Nanobody mutations against a DUF3876 domain

The target is a DUF3876 domain-containing protein from Bacteroidales: ENRRDLLCGNWESVEGKPDVLIYKEGEAYKVTVFKRSGIRRKLKPETYLLQEENGNLFMNTGFRIDVSYNEATDILTFSPNGDYVRVNPKPDHPIGEQ

The starting nanobody, numbered sequentially along its chain, is: QVQLVESGGGLVQAGGSLRLSCAASGFTLSTSNVYWYRQAPGKEREWVAAIMRVGNLTRYADSVKGRFTISRDNAKNTVYLQMNSLKPEDTAVYYCNVKPPGPSVIRDEYWGQGTQVTVSA

Here is the predicted structure of the unmutated complex.
């Protein structure tokens, strides 16, 4: 019933932005952004709280990022970062060909 | 063993065109999301274009939108980047990057060795 439960999982940016993981930890929902930095492109994960206010989902990374989800397409959108697709969809929500 | 090989780079005058290829062996590109990046000397690597396995969804960086077209030929296990109306600022080493399907975002990425594109005025 919590809309944020639907968002849990592994998400890959369609625009080359860092991939994200959304998960529940205790009663909190968190988004870990897997940034890469340096010449070796080392993973530098950063974790933010996925918040809900007046029915709107967002996170604060130093500025507000709004989060929306389209159930019909299974596409997650971070404004302004763009669209994300599931890395490994659930068995009852396949994306593309097997 | 997994291998990605970029080809098709070269020297071209501004306004010209090039077609880059990214050919894969050891895994299937049709089930993978494929990205093109480029890196100019002294600059950080930047994303250029992507083609996703789902619906062949494509996306482009603003700097190349309308000039570059990414496409996929599954029969040849190859992804292409058609670059038209080339500008000197497009000069860079172009890399393809593949993230095969897997259980999580923590997974191996595969990169090619790159192909040089040089656009002269």
């Amino acid at each position: 019933e919590n809309r944020r439960d639907l968002l849990c999982g592994n998400w890959e940016s369609v625009e080359g932005k860092p991939d994200v993981l959304i998960y529940k930890e205790g009663e909190a929902y968190k988004v870990t952004v897997f940034k890469r930095s340096g010449i070796r492109r080392k993973l530098k994960p950063e974790t933010y709280l996925l918040q809900e206010e007046n029915g709107n989902l967002f996170m604060n990374t130093g500025f507000r990022i709004d989060v929306s989800y389209n159930e019909a397409t299974d596409i997650l959108t971070f404004s302004p970062n763009g669209d994300y697709v599931r890395v490994n969809p659930k068995p009852d929500h396949p994306i593309g060909e097997q | 063993q997994v291998q990605l090989v970029e080809s098709g780079g070269g020297l071209v005058q501004a306004g010209g065109s090039l077609r880059l290829s990214c050919a894969a062996s050891g895994f299937t590109l049709s089930t993978s999301n494929v990205y093109w990046y480029r890196q100019a000397p002294g600059k950080e690597r930047e994303w250029v274009a992507a083609i996703m396995r789902v619906g062949n969804l494509t996306r482009y960086a603003d700097s190349v939108k309308g000039r570059f077209t990414i496409s996929r030929d599954n029969a040849k296990n190859t992804v292409y980047l058609q670059m038209n109306s080339l500008k000197p600022e497009d000069t860079a080493v172009y890399y393809c990057n593949v993230k095969p399907p897997g259980p999580s975002v923590i997974r191996d990425e595969y990169w090619g060795q790159g192909t040089q594109v040089t656009v002269s005025a």

Every structure and binding effect described here is a computer prediction, not a measurement.

What does I106L, in the binder's CDR3, do to the starting design? Computed binding goes down. The isoleucine rests against target F34, whereas the leucine finds no lasting contact. The two are equally large but branch differently, so shape probably matters in this setting.

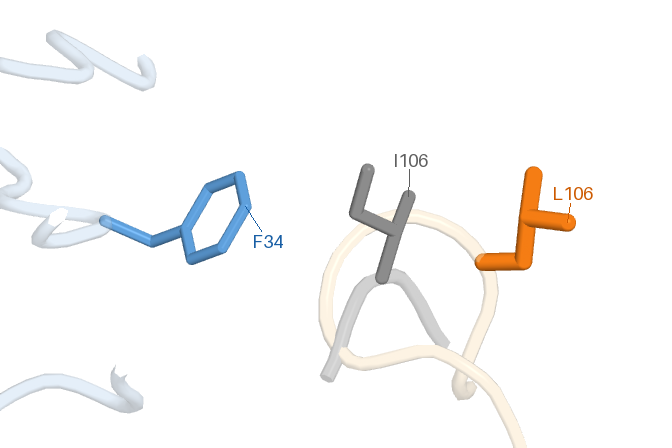
I106L beside target F34, with the old side chain gray, the new one orange and target residues blue. These views use one predicted model apiece and draw its polar contacts as dashes; the description keeps to bonds found in a majority of the models.

How does K99N, also in CDR3, compare? It scores level with the start, which remains the running best. The lysine lies against target E12 and forms a salt bridge with target D19, while the asparagine only grazes E12. Binder V105 loses some packing, but binder R53 gains a hydrogen bond to the backbone of target R86, and binder I106 reaches target L43. These gains may offset the lost bridge.

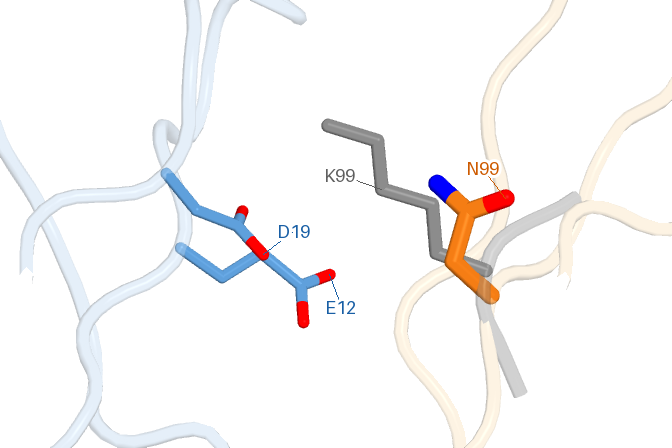
K99N with target E12 and D19.

What happens with N33L in CDR1? Computed binding hardly moves, and the mutation is left behind. Leucine cannot keep the asparagine's hydrogen bond to target E12, but it packs against both E12 and target V14. The pose shifts, breaking hydrogen bonds from binder Y35 to E12 and from the binder V105 backbone to target N10, while binder W47 gains one to the V14 backbone. The new arrangement seems an even trade.

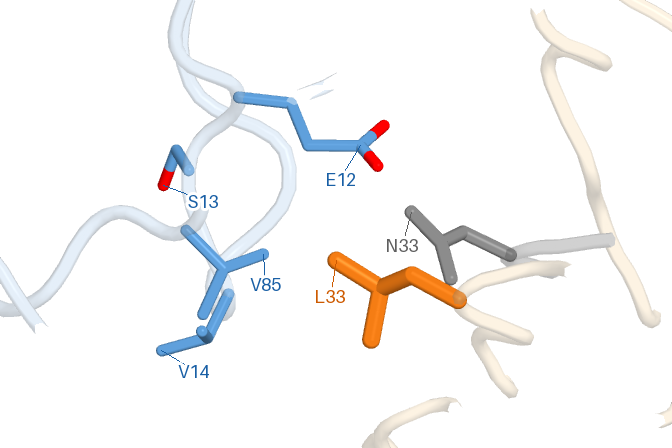
N33L with target E12, S13, V14 and V85.

What is the effect of G102M in CDR3? It is predicted to diminish binding. The glycine brushes target V87 and N88, and the methionine holds on to nothing. Binder V105 also loses its backbone hydrogen bond to target N10 and its packing on N10 and target D19. Glycine allows backbone angles that other residues resist, so replacing it may reshape the loop.

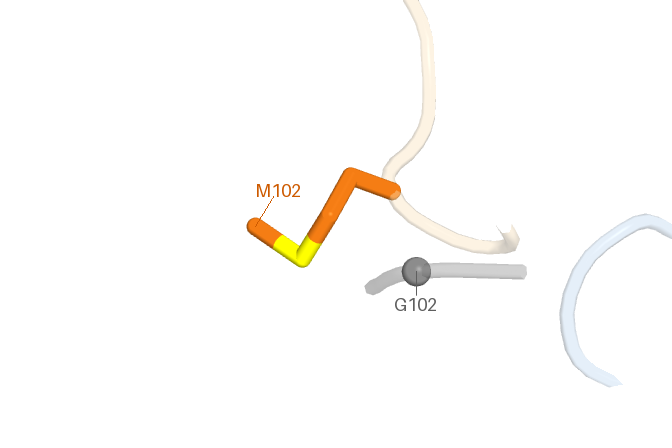
G102M, with no target residue near enough to draw.

And G102P at the same position? This too scores below the start. Proline makes no stable contact, and binder V105 again loses its hydrogen bond to target N10 and its packing on target D19. That a flexible chain and a rigid ring do similar damage suggests the loop depends on glycine itself.

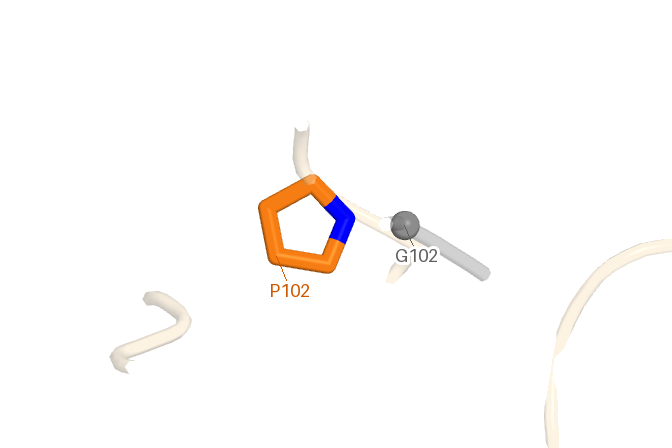
G102P, with no target residue close enough to appear.

What does K99H bring? Predicted binding is essentially unchanged, so the lysine stays. Histidine is shorter and mostly uncharged, and it merely skims target E12 and D19. Binder V105 trades its packing on target N10, D19 and F34 for target L21, though its backbone hydrogen bond survives. Once more, the salt bridge at position 99 appears dispensable.

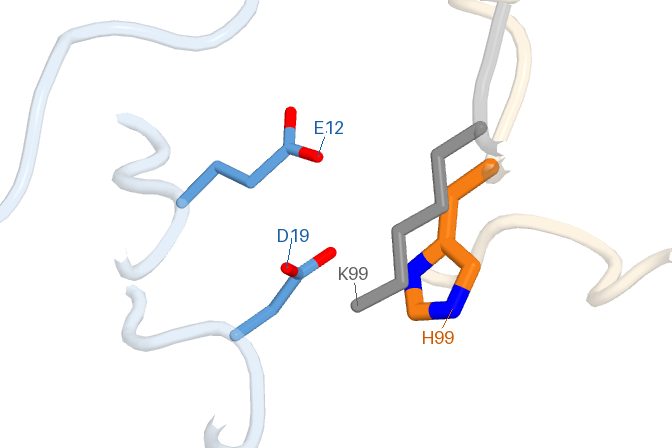
K99H with target E12 and D19.

How does E109Y, late in CDR3, fare? It scores far below the start. The glutamate has only a glancing contact with target R36, and with tyrosine the complex cannot be placed reliably. The bulky ring may disturb the loop, but there are no dependable contacts to confirm that.

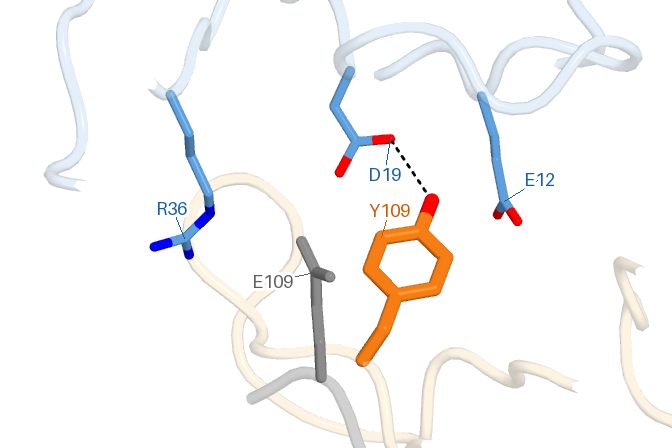
E109Y with target E12, D19 and R36.

What follows from L57R in CDR2? Computed binding holds steady, and the mutation is not kept. The leucine grazes target V14, and the arginine grazes target I75 and I95 instead, neither of which can pair with its charge. Binder R107 and E109 pick up contacts with target R36, to no net predicted benefit.

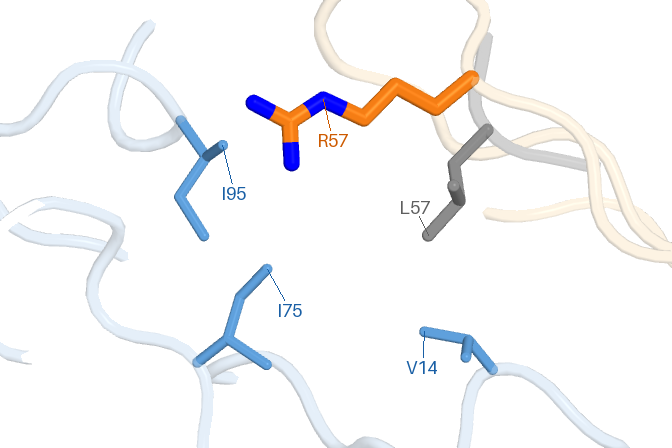
L57R with target V14, I75 and I95.

What about V54L, also in CDR2? The design scores about the same as the start and is set aside. Neither valine nor leucine stays in touch with the target, so the extra carbon presumably has nothing to bury against.

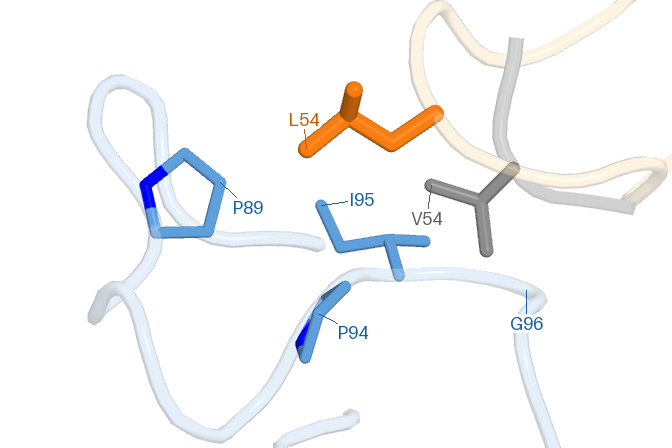
V54L with target P89, P94, I95 and G96.

What does the CDR2 mutation R59K change? Predicted binding stays where it was, and the arginine is retained. Both side chains pack on target V14, but the salt bridge moves from target D83 to target E15. With two acids within reach, either long, positive residue seems to find a partner.

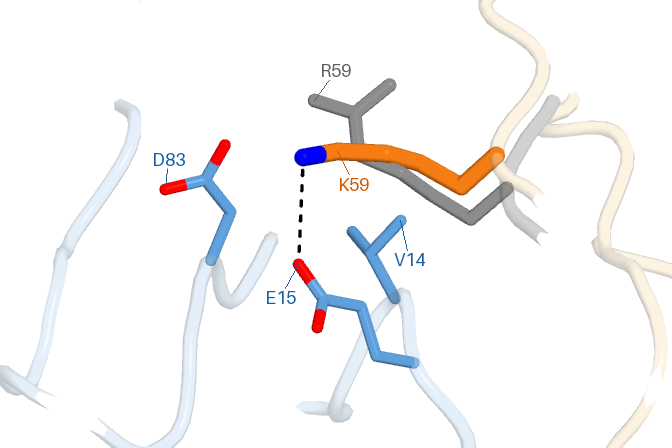
R59K with target V14, E15 and D83.

How does E109Q turn out? Computed binding goes up, and this design becomes the running best. The glutamate's faint contact with target R36 disappears and glutamine makes no steady one, so the contacts do not explain the gain. Shedding a negative charge near a partly acidic surface may help. Tyrosine also removes that charge, however, so keeping a similar size probably matters too.

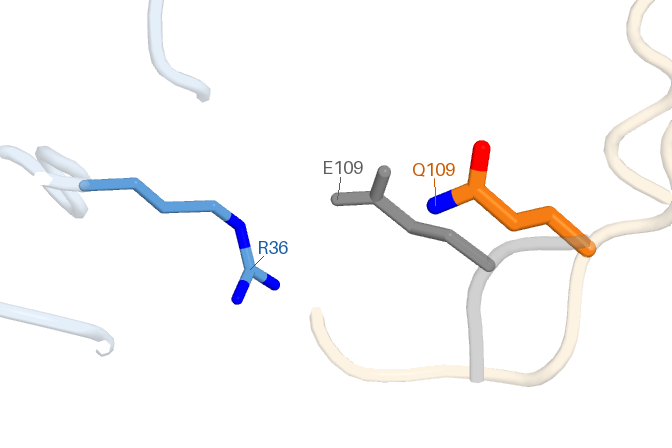
E109Q with target R36.

What does K99R do on top of E109Q? It scores below the running best. Arginine keeps the positive charge and the packing on target E12, yet loses the salt bridge to target D19. Asparagine and histidine lose that bridge at no predicted cost, so a likelier cause is that binder V105 also loses its backbone hydrogen bond to target N10. The larger side chain may be displacing the loop.

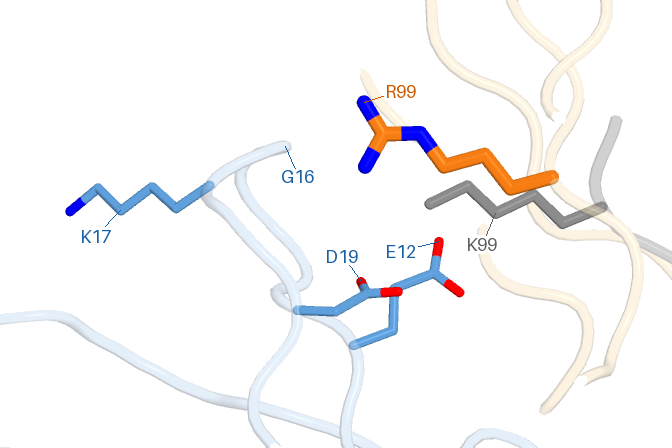
K99R with target E12, G16, K17 and D19.

What happens when I106L is added to the E109Q design? It is predicted to boost binding, making E109Q/I106L the running best. Here the isoleucine packs on target F34 and L43, and the leucine keeps F34 alone, while binder L57 lets go of target I75. Those losses do not account for the gain. Still, leucine now holds the ring that it misses in the first round, which suggests that its fit depends on the rest of CDR3.

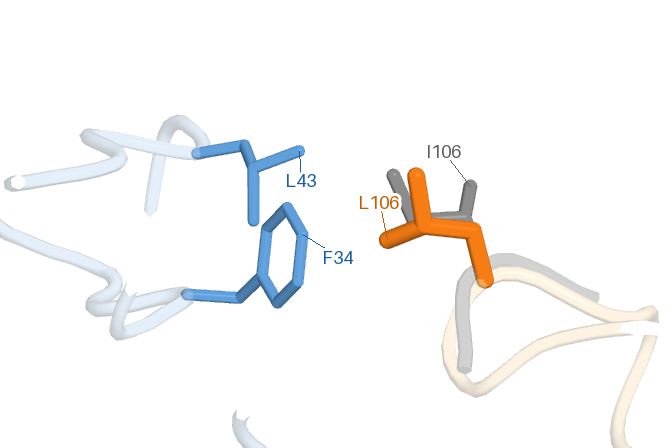
I106L with target F34 and L43.

How does K99R fare in E109Q/I106L? Computed binding drops sharply. The arginine leaves target E12 and D19 to lie against target G16, and binder R107 takes over the bridge to D19. Binder V105 loses its hydrogen bond to target N10 and its packing on target W11, and binder M52 comes off target V85. In both backgrounds, then, arginine seems to unseat CDR3 despite conserving the charge.

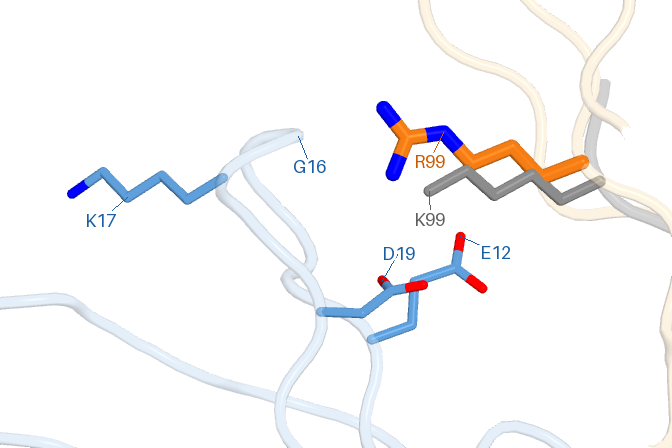
K99R in the E109Q/I106L design, with target E12, G16, K17 and D19.

What is the result of V105T in CDR3? It scores well below the running best. The valine nestles among target N10, W11, D19 and F34, with its backbone bonded to N10. Threonine has nearly the same shape but puts a hydroxyl in place of a methyl, and it ends up against target F34 and L43 without that bond. A polar group is probably costly to bury in this spot.

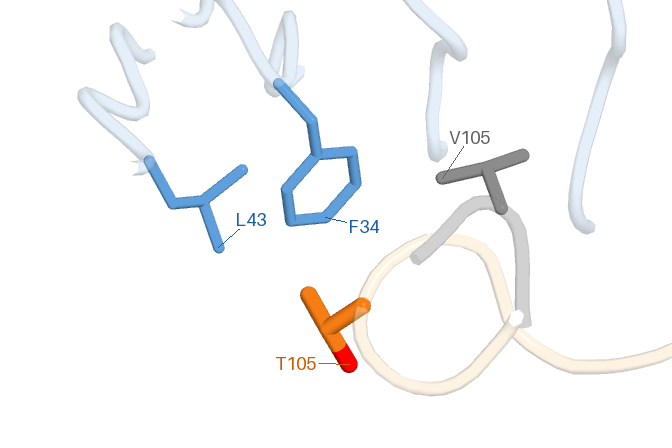
V105T with target F34 and L43, the old binder overlaid on the new pose.

What does M52V do in CDR2? Computed binding rises, and the mutation joins E109Q/I106L in the running best. Valine packs on target V14 and V85, just as methionine does. Binder W47 now reaches V14 and binder L57 returns to target I75, though binder N33 loses its packing on target E12. A shorter, stiffer side chain may let its neighbors close in on this hydrophobic patch.

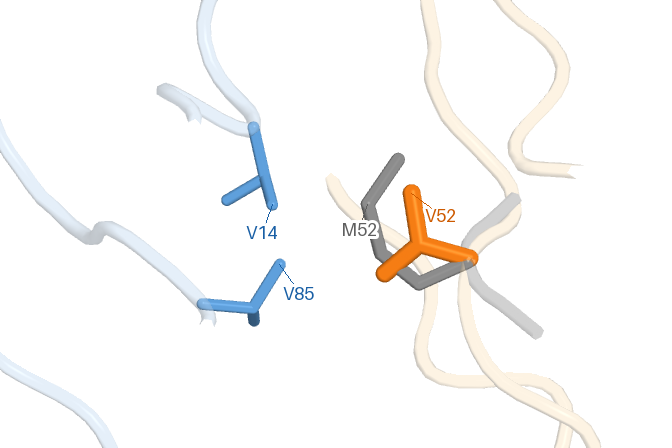
M52V with target V14 and V85.

Where does R107D in CDR3 lead? It is predicted to diminish binding greatly. The arginine forms a salt bridge with target E12 and lies against target V87, whereas with aspartate no trustworthy pose emerges. The likely reason is that a short, negative side chain both forfeits the bridge and repels E12.

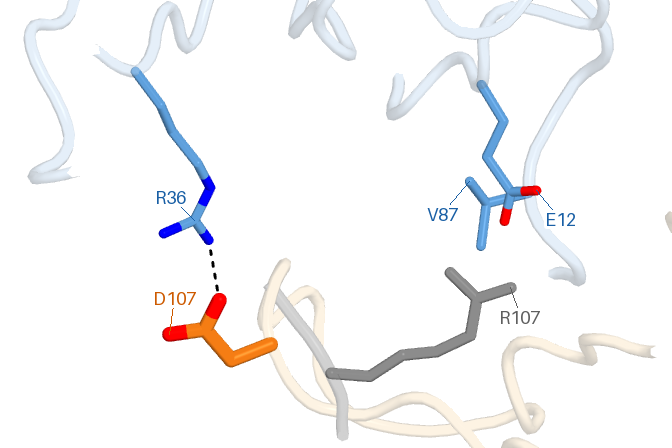
R107D with target E12, R36 and V87.

What comes of G102S? The design scores far below the running best. The glycine backbone by now forms a hydrogen bond with target N88, but serine only brushes target V87. The pose moves, binder V105 loses its hold on target N10 and W11, and binder L57 leaves target I75. Even a small side chain seems to upset this loop, as methionine and proline do.

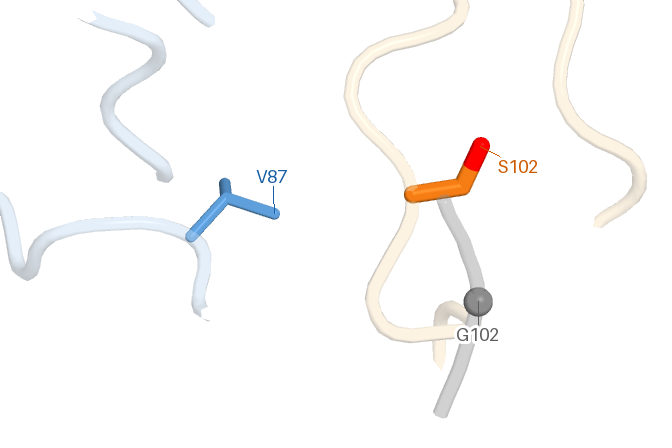
G102S with target V87.

How does V105Y perform? Computed binding falls steeply. Tyrosine keeps none of the valine's contacts with target N10, W11, D19 and F34. As the pose shifts, binder G102 loses its bond to target N88 and binder L106 slips off F34. The ring is probably too large, and together with threonine it points to a site that selects for both small size and nonpolar character.

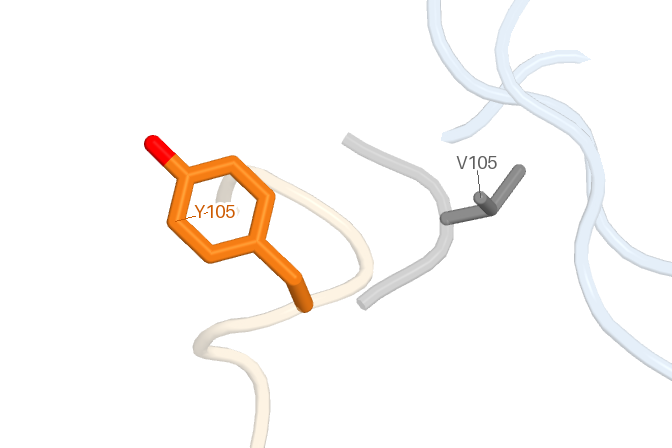
V105Y, the old binder overlaid on the new pose, with no target residue near enough to draw.

The best design overall is M52V/I106L/E109Q, which scores far above the start and has a confidently predicted interface: QVQLVESGGGLVQAGGSLRLSCAASGFTLSTSNVYWYRQAPGKEREWVAAIVRVGNLTRYADSVKGRFTISRDNAKNTVYLQMNSLKPEDTAVYYCNVKPPGPSVLRDQYWGQGTQVTVSA

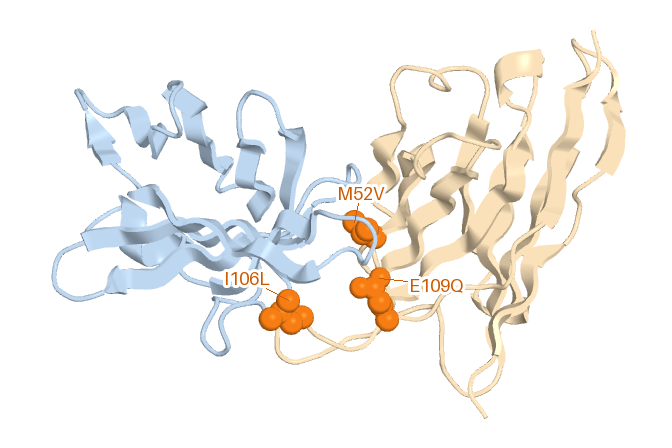
The final complex, with the target pale blue, the binder pale orange and the side chains that differ from the start as orange spheres.

The predictions favor a binder whose CDR3 stays seated along target N10, W11, D19 and F34. That calls for a small hydrophobic valine at binder position 105, its backbone bonded to N10, and glycine at 102, its backbone bonded to target N88. Leucine at 106 covers F34 and is favored once position 109 is glutamine.

The target's acids are met by positive and polar binder residues. R107 pairs with target E12, which also takes hydrogen bonds from binder N33 and Y35, although leucine is tolerated at 33. Binder K99 pairs with target D19, a bridge that can be spared, and position 59 accepts arginine or lysine. The hydrophobic patch at target V14 and V85 favors a compact valine at binder position 52, with binder W47 and L57 packing nearby.

The predictions argue against replacing binder G102, against a polar or bulky residue at 105, and against aspartate at 107, arginine at 99 or tyrosine at 109. The substitutions tried at 54 and 57 make little computed difference.